The target was the phage MuF C-terminal domain-containing protein from Pseudomonadota.

Target sequence: MRAEELTLELVEWVRDAGMAGEIPKERLRGYVSIGRFSPEMLAILQCNDLELRTTIAVLEKMLFDHAISPKHLYGLNGLICQPEKVFKSKTRPETSVVVMTIETLRELPIVVPIELNKTMAVGKAPVHWVSSAYAKDEPEALIRWEKEGLLLWKHR

Starting minibinder sequence: NIVIDIIKQIEEADPEEAKKLLDQLEEALKARQIEVRKQGATEEIETIFEFIFSLIAEPKTALEFGKPEEYQRLLEEALDEAEELVEEIASQ

None of these binders was made or assayed, so all structures and effects on binding are computed predictions.

The first design, carrying F51Q and E64S, had a much lower predicted affinity for the target than the starting binder. Both positions lay in the binder's third helix. F51 had rested against target L28, R29 and A57, while E64 had hydrogen-bonded to target T91 and packed against it. With an aromatic ring exchanged for a polar amide and a glutamate shortened to serine, the binder could no longer be placed reliably on the target. The damage could not be divided between the two substitutions, and the starting binder remained the working design.

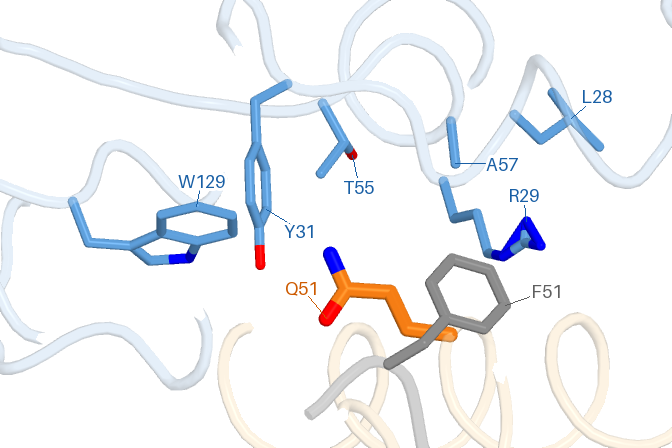
F51Q near target L28, R29 and A57, with the old side chain in gray, the new one in orange and target residues in blue. Only one of the repeated predictions is pictured each time, with dashes for its possible hydrogen bonds; the text goes by what most predictions agree on, which may be fewer bonds.

For E50G together with A57E, the predicted verdict on binding was strongly unfavorable. Binder E50, in helix 3, had lain against target Y31 and A121, hydrogen-bonding to the tyrosine and to the alanine's backbone. Binder A57, further along the helix, had only grazed target R92. Glycine removes the side chain and tends to loosen a helix, while glutamate adds bulk and charge where there had been a methyl group. Either could have been responsible, but no dependable bound structure emerged to show which, and the pair was dropped.

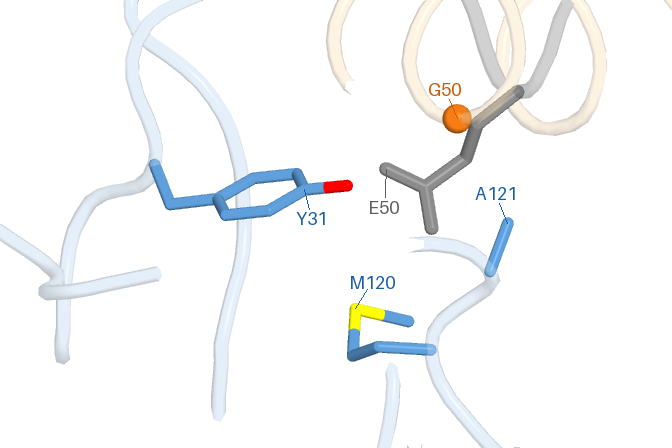
E50G, shown with target Y31, M120 and A121.

E64S and F65E in the binder were predicted to weaken binding severely. F65, late in helix 3, had sat in a hydrophobic patch formed by target V98, V111, P113, Y134 and W145, with its backbone hydrogen-bonded to target K136. A carboxylate is costly to bury among such residues, which could explain why the variant found no convincing binding mode. However, E64S also changed the residue that had bonded to target T91, so F65E could not be blamed alone. Neither was kept.

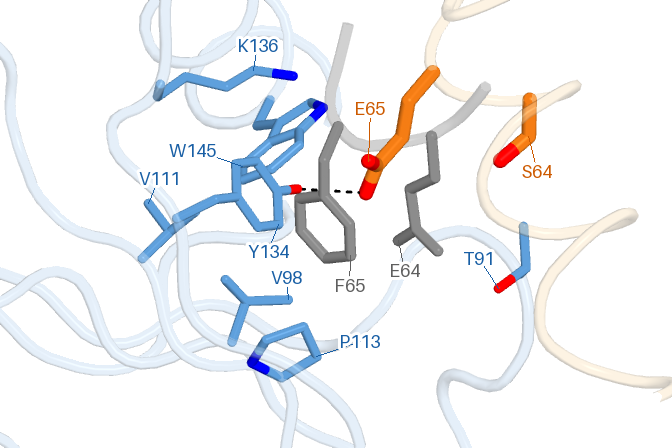
F65E and E64S beside target T91, V98, V111, P113, Y134 and W145.

E64T combined with E84R rendered the binder less potent in the prediction. At binder position 64, the contacts with target T91 gave way to a backbone hydrogen bond with target K136. In helix 4, binder E84 had formed a salt bridge with target K25, whereas arginine brought a positive charge close to both K25 and R29 of the target. Binder T47 also lost its packing on that R29. Charge repulsion was a plausible cause, though the threonine may have contributed, and the working design stayed as it was.

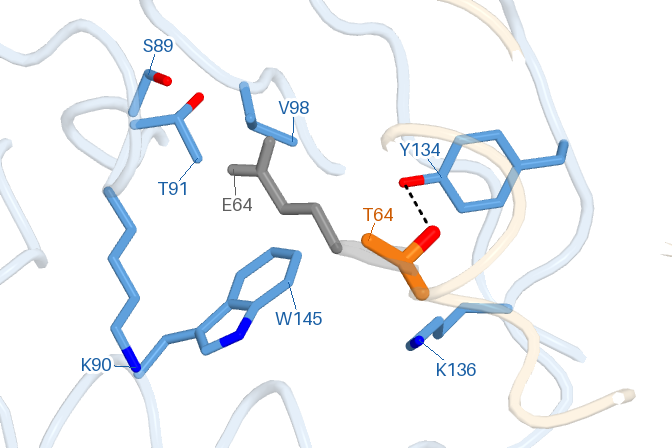
E64T among target S89, K90, T91 and K136.

F51S on its own was expected to weaken the complex greatly. Serine is too small and polar to replace a phenyl ring lying across target L28, R29 and A57, and the binder again lacked a trustworthy position on the target. This design showed that a change at binder position 51 was enough to disrupt the modelled interface, probably through the loss of nonpolar packing. F51 was retained.

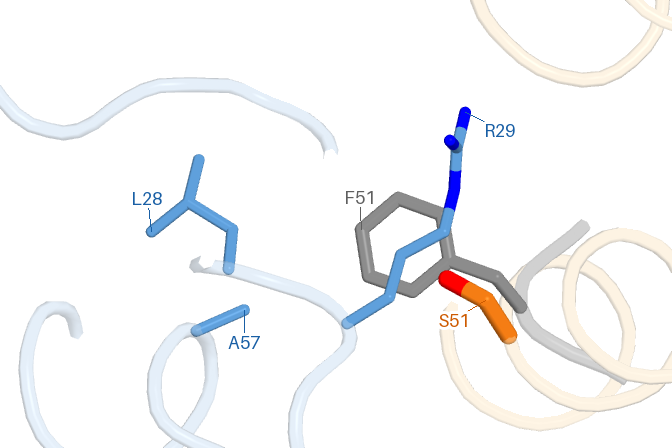
F51S facing target L28, R29 and A57.

Adding K67V to the binder made no real difference to predicted binding. K67, in the loop after helix 3, had packed on target Y134 and formed a salt bridge with target D137. The shorter valine only brushed these residues and A135. Meanwhile, binder E58 traded its salt bridge with target K61 for a hydrogen bond to target Y134. The lysine's contacts therefore seemed dispensable or easily compensated, and the substitution was not carried forward.

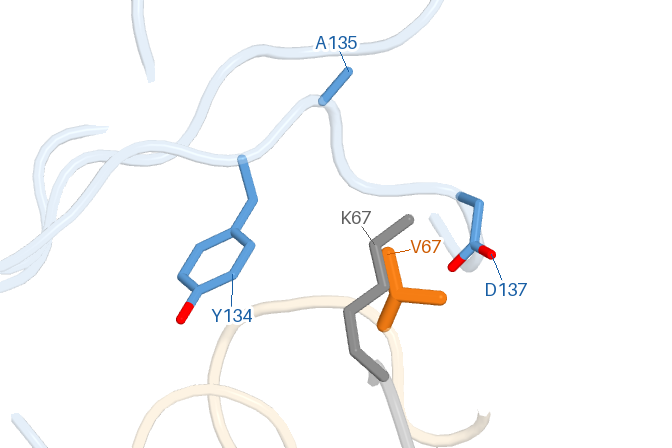
K67V next to target Y134, A135 and D137.

Variant P59I had a much higher predicted affinity than the working design. Neither proline nor isoleucine at this helix 3 position made a lasting contact with the target, so the effect appeared to be indirect. Proline lacks the backbone NH needed for helical hydrogen bonding, and replacing it may have steadied the helix that carried most of the interface.

Contacts shifted elsewhere. Binder S54 now packed on and hydrogen-bonded to target W129, and binder E43 bonded to the backbone of target M1. Binder E50 lost its hydrogen bond to target Y31, and binder F65 lost its contacts with target P113 and K136. This mixed exchange did not by itself explain the size of the gain. The P59I variant became the working design.

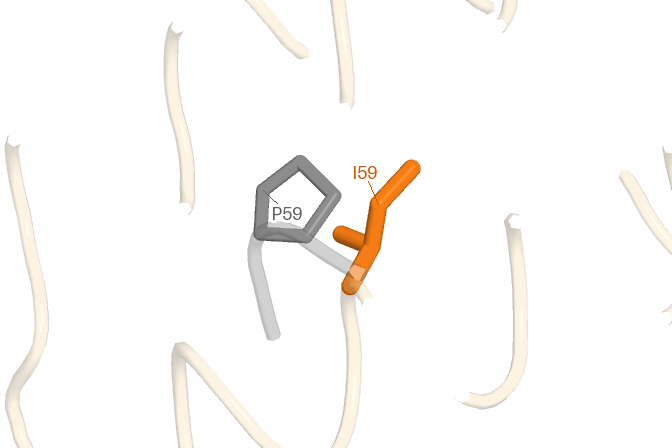
P59I, with no target residue near enough to be drawn.

For F51L, made on this new background, the computed verdict on binding was unfavorable. Binder F51 had been touching target R29 and A57, and leucine kept only R29. Binder T47 also came away from target M1 and R29, and binder E43 lost its bond to the M1 backbone. Leucine preserved a bound arrangement where serine had not, but hydrophobicity alone seemed insufficient. The site probably favored the reach and flat face of the ring, so phenylalanine stayed.

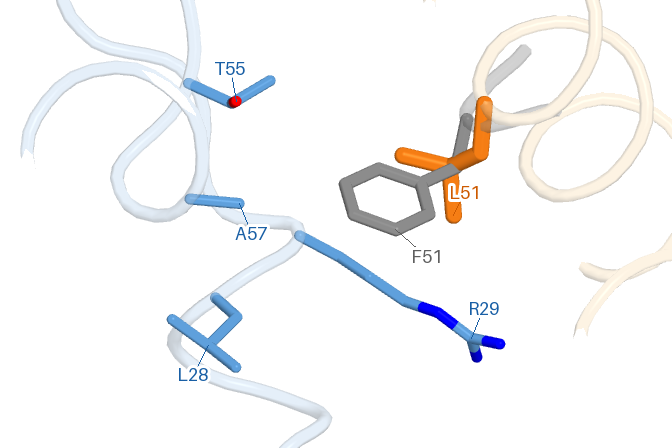
F51L alongside target L28, R29, T55 and A57.

E58Y and R73K in the binder were computed to weaken binding sharply. In helix 3, E58 had formed a salt bridge with target K61. Tyrosine instead packed against target V58, K61, H66 and S132 and hydrogen-bonded to H66. In helix 4, lysine preserved the salt bridge that R73 had made with target D65. Binder F65 regained its backbone bond to target K136, but binder S54 lost its hydrogen bond to target W129. The extra packing may not have repaid the loss of an acid beside target K61, although R73K could not be cleared of a role. Both were discarded.

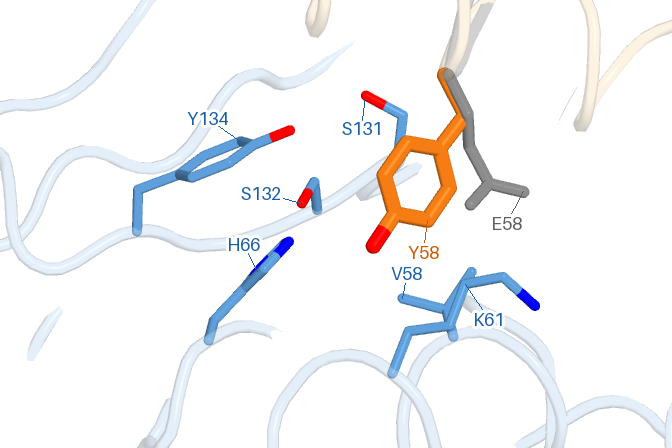
E58Y surrounded by target V58, K61, H66 and S132.

L74D rendered the binder far less potent in the prediction. L74, in helix 4, had packed against target K61, and aspartate replaced that contact with a salt bridge to the same lysine. Binder E64 and F65 gained contacts around target S89, but binder T47 left target R29, binder K60 left target R92, and binder S54 lost its hydrogen bond to target W129. These scattered changes suggested that the binder had shifted. Aspartate is short, poor at forming helices and unable to supply nonpolar packing, which may have outweighed the new charge pair. L74 was kept.

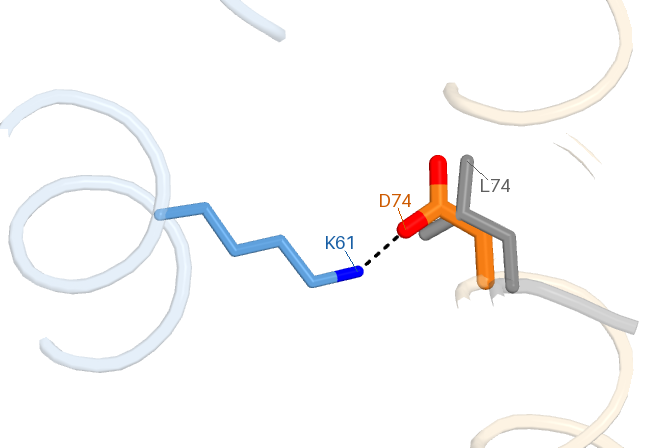
L74D beside target K61.

Q33F together with F53D was expected to strengthen the complex. In binder helix 2, Q33 had only skimmed target A121, whereas phenylalanine packed on target V122. In helix 3, F53 had hardly reached target K118. Aspartate formed a salt bridge with that lysine, packed on target M120 and A121, and hydrogen-bonded to the A121 backbone.

Nearby, binder L29 settled on target A121, and binder E26 paired with target K118 while also approaching the like-charged target E115. Binder E50 gave up its contacts with A121, and binder E43 its contact with V122. Both new side chains seemed suited to this target loop, which offered a positive charge, backbone polar groups and nonpolar surface, but their separate contributions were unknown. Both joined P59I in the working design.

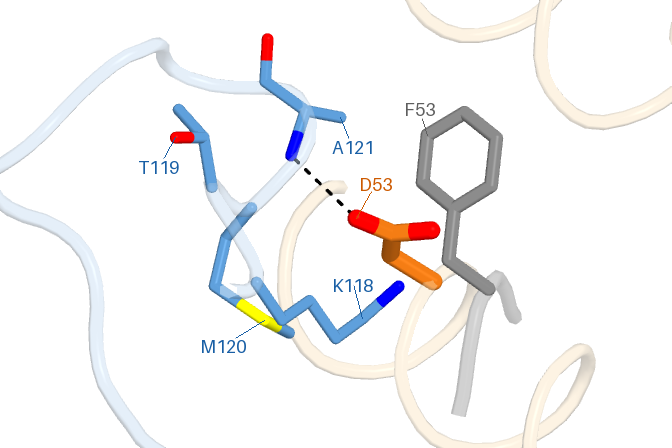
F53D against target K118, T119, M120 and A121.

Adding K60R left predicted binding about the same. K60, in binder helix 3, had packed on target R92. Arginine extended the packing to target T91 but placed its positive charge near R92. Elsewhere, binder E26 gained a salt bridge with target R92, and binder E46 and E50 picked up packing on target V122 and M120, respectively. Repulsion may have offset the added contacts, and the substitution was not adopted.

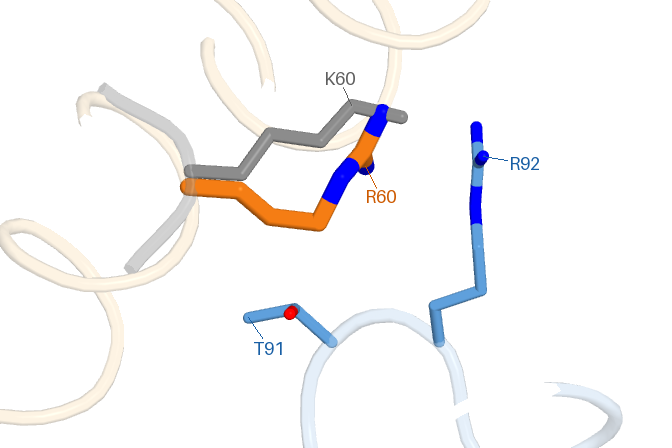
K60R near target T91 and R92.

The variant combining A57S and K60R had a predicted affinity similar to that of the working design. Binder A57 had made only glancing contact with target R92, E115, W129 and S131, and the serine hydroxyl added a hydrogen bond to E115. Binder R60 again lay on target T91 and R92, close to a like charge. Binder E26, E64 and E70 gained contacts with target R92, K90 and Y134, respectively, while binder F65 slipped off target P113. The rearrangement brought no net benefit, so the working design was unchanged.

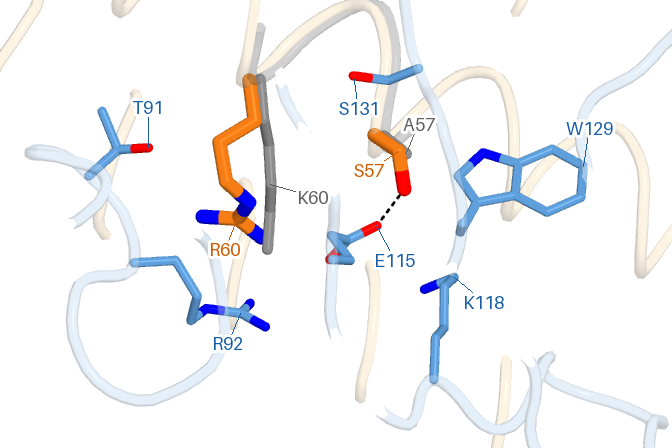
A57S and K60R with target T91, R92, E115, W129 and S131.

For F33N with E58D, the predicted verdict on binding was strongly unfavorable. Binder F33 had packed on target V122, which asparagine scarcely reached. Binder E58 had packed on target V58 and formed a salt bridge with target K61. Aspartate, one carbon shorter, instead hydrogen-bonded to target W129 and lay against target S131. Binder L29, E50 and D53 also lost packing along the target loop from M120 to V122, although E50 picked up M120. Keeping the negative charge at binder position 58 had not preserved the salt bridge, but either substitution could have driven the decline. Neither was kept.

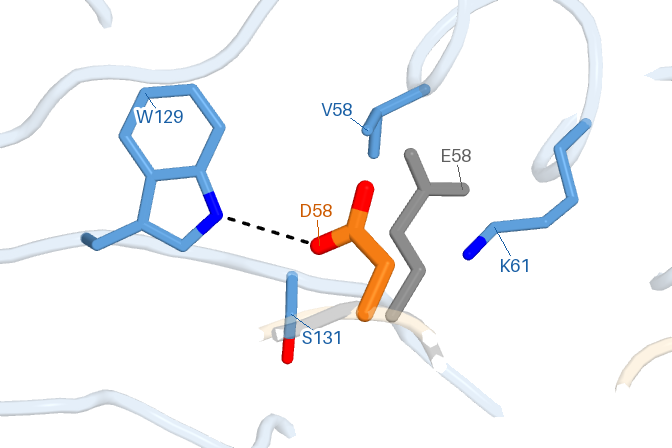
E58D among target V58, K61, W129 and S131.

F65Y and L74Y in the binder left computed binding essentially as it was. Y65 remained on target V98, P113 and W145 but lost the phenylalanine's contacts with V111 and Y134. Y74 packed on target K61 as leucine had, consistent with that position favoring a sizeable nonpolar surface. Binder T61 and K67 left target Y134, and binder E70 left target H66. In exchange, binder K19 made a backbone hydrogen bond to target R92, and binder K60 paired with target E115 while nearing the like-charged K118. The tyrosines appeared to be tolerated as a pair but were not carried forward.

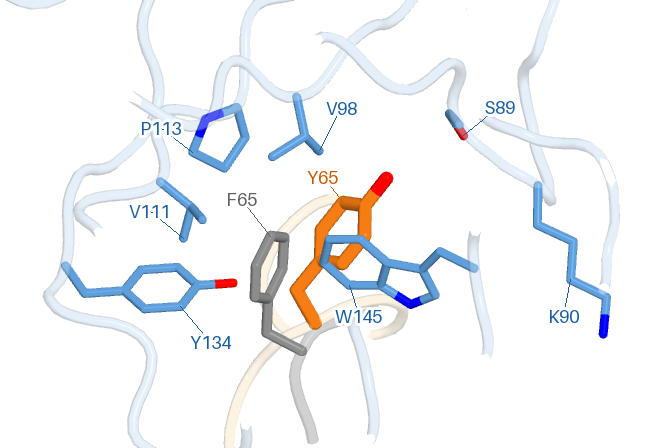
F65Y with target V98, V111, P113, Y134 and W145.

A57S alone rendered the binder neither more nor less potent in the prediction. The serine again hydrogen-bonded to target E115, where alanine had made only slight contact. A hydroxyl must shed water to form such a bond, and serine favors helices less than alanine does, so the costs may have cancelled the gain. Alanine was retained.

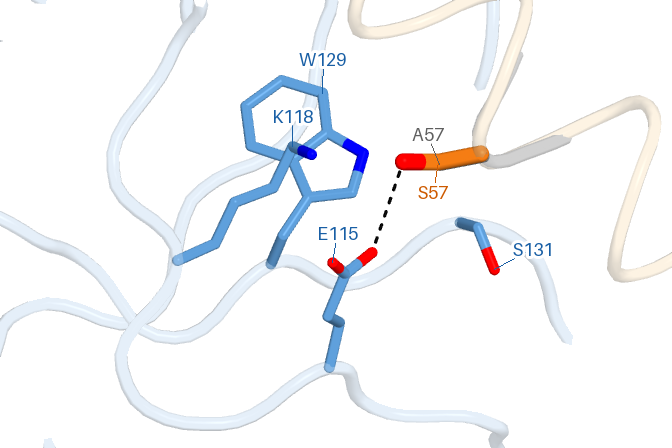
A57S near target E115, K118, W129 and S131.

The best design overall carried Q33F, F53D and P59I. Its predicted binding was far better than that of the starting binder, and its interface was modelled with confidence.

Final sequence: NIVIDIIKQIEEADPEEAKKLLDQLEEALKARFIEVRKQGATEEIETIFEFIDSLIAEIKTALEFGKPEEYQRLLEEALDEAEELVEEIASQ

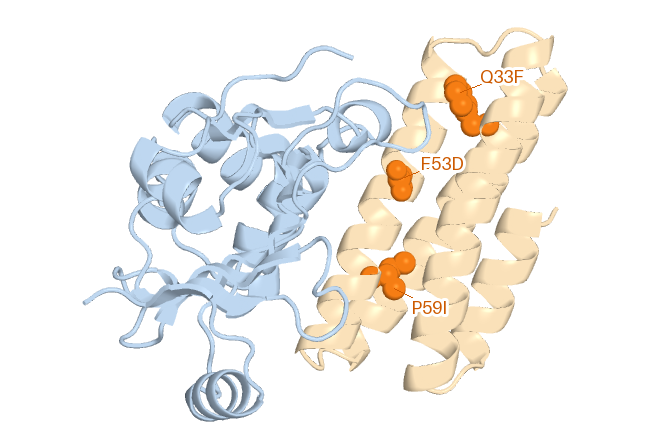
The final complex, with the target in pale blue, the binder in pale orange and the side chains that differ from the start as orange spheres.

Taken together, the predictions favored a binder that presented a proline-free helix 3 with aromatic residues at positions 51 and 65. Binder F51, lying on target R29, T55 and A57, had the clearest support, since both serine and leucine there weakened modelled binding. Binder F65 occupied the hydrophobic patch around target V98, V111, P113, Y134 and W145, where paired designs suggested that tyrosine was acceptable and glutamate was not. Binder position 74 appeared to need a sizeable nonpolar surface against target K61. The target loop from K118 to V122 was best served by binder F33 and D53 together.

The favored design also met the target's basic residues with acids: binder E84 faced target K25 and R29, binder E58 faced target K61, and binder E64 faced target R92 while bonding to S89 and T91. Binder E50 hydrogen-bonded to target Y31 and paired with K124. Designs altering these glutamates all had weaker predicted binding, although each also carried a second substitution. The predictions argued against shrinking the ring at binder position 51, trading the packing at position 74 for a salt bridge and, more tentatively, placing a positive charge near target K25 and R29. The changes tried at binder positions 60 and 67, and serine at 57, offered no predicted advantage.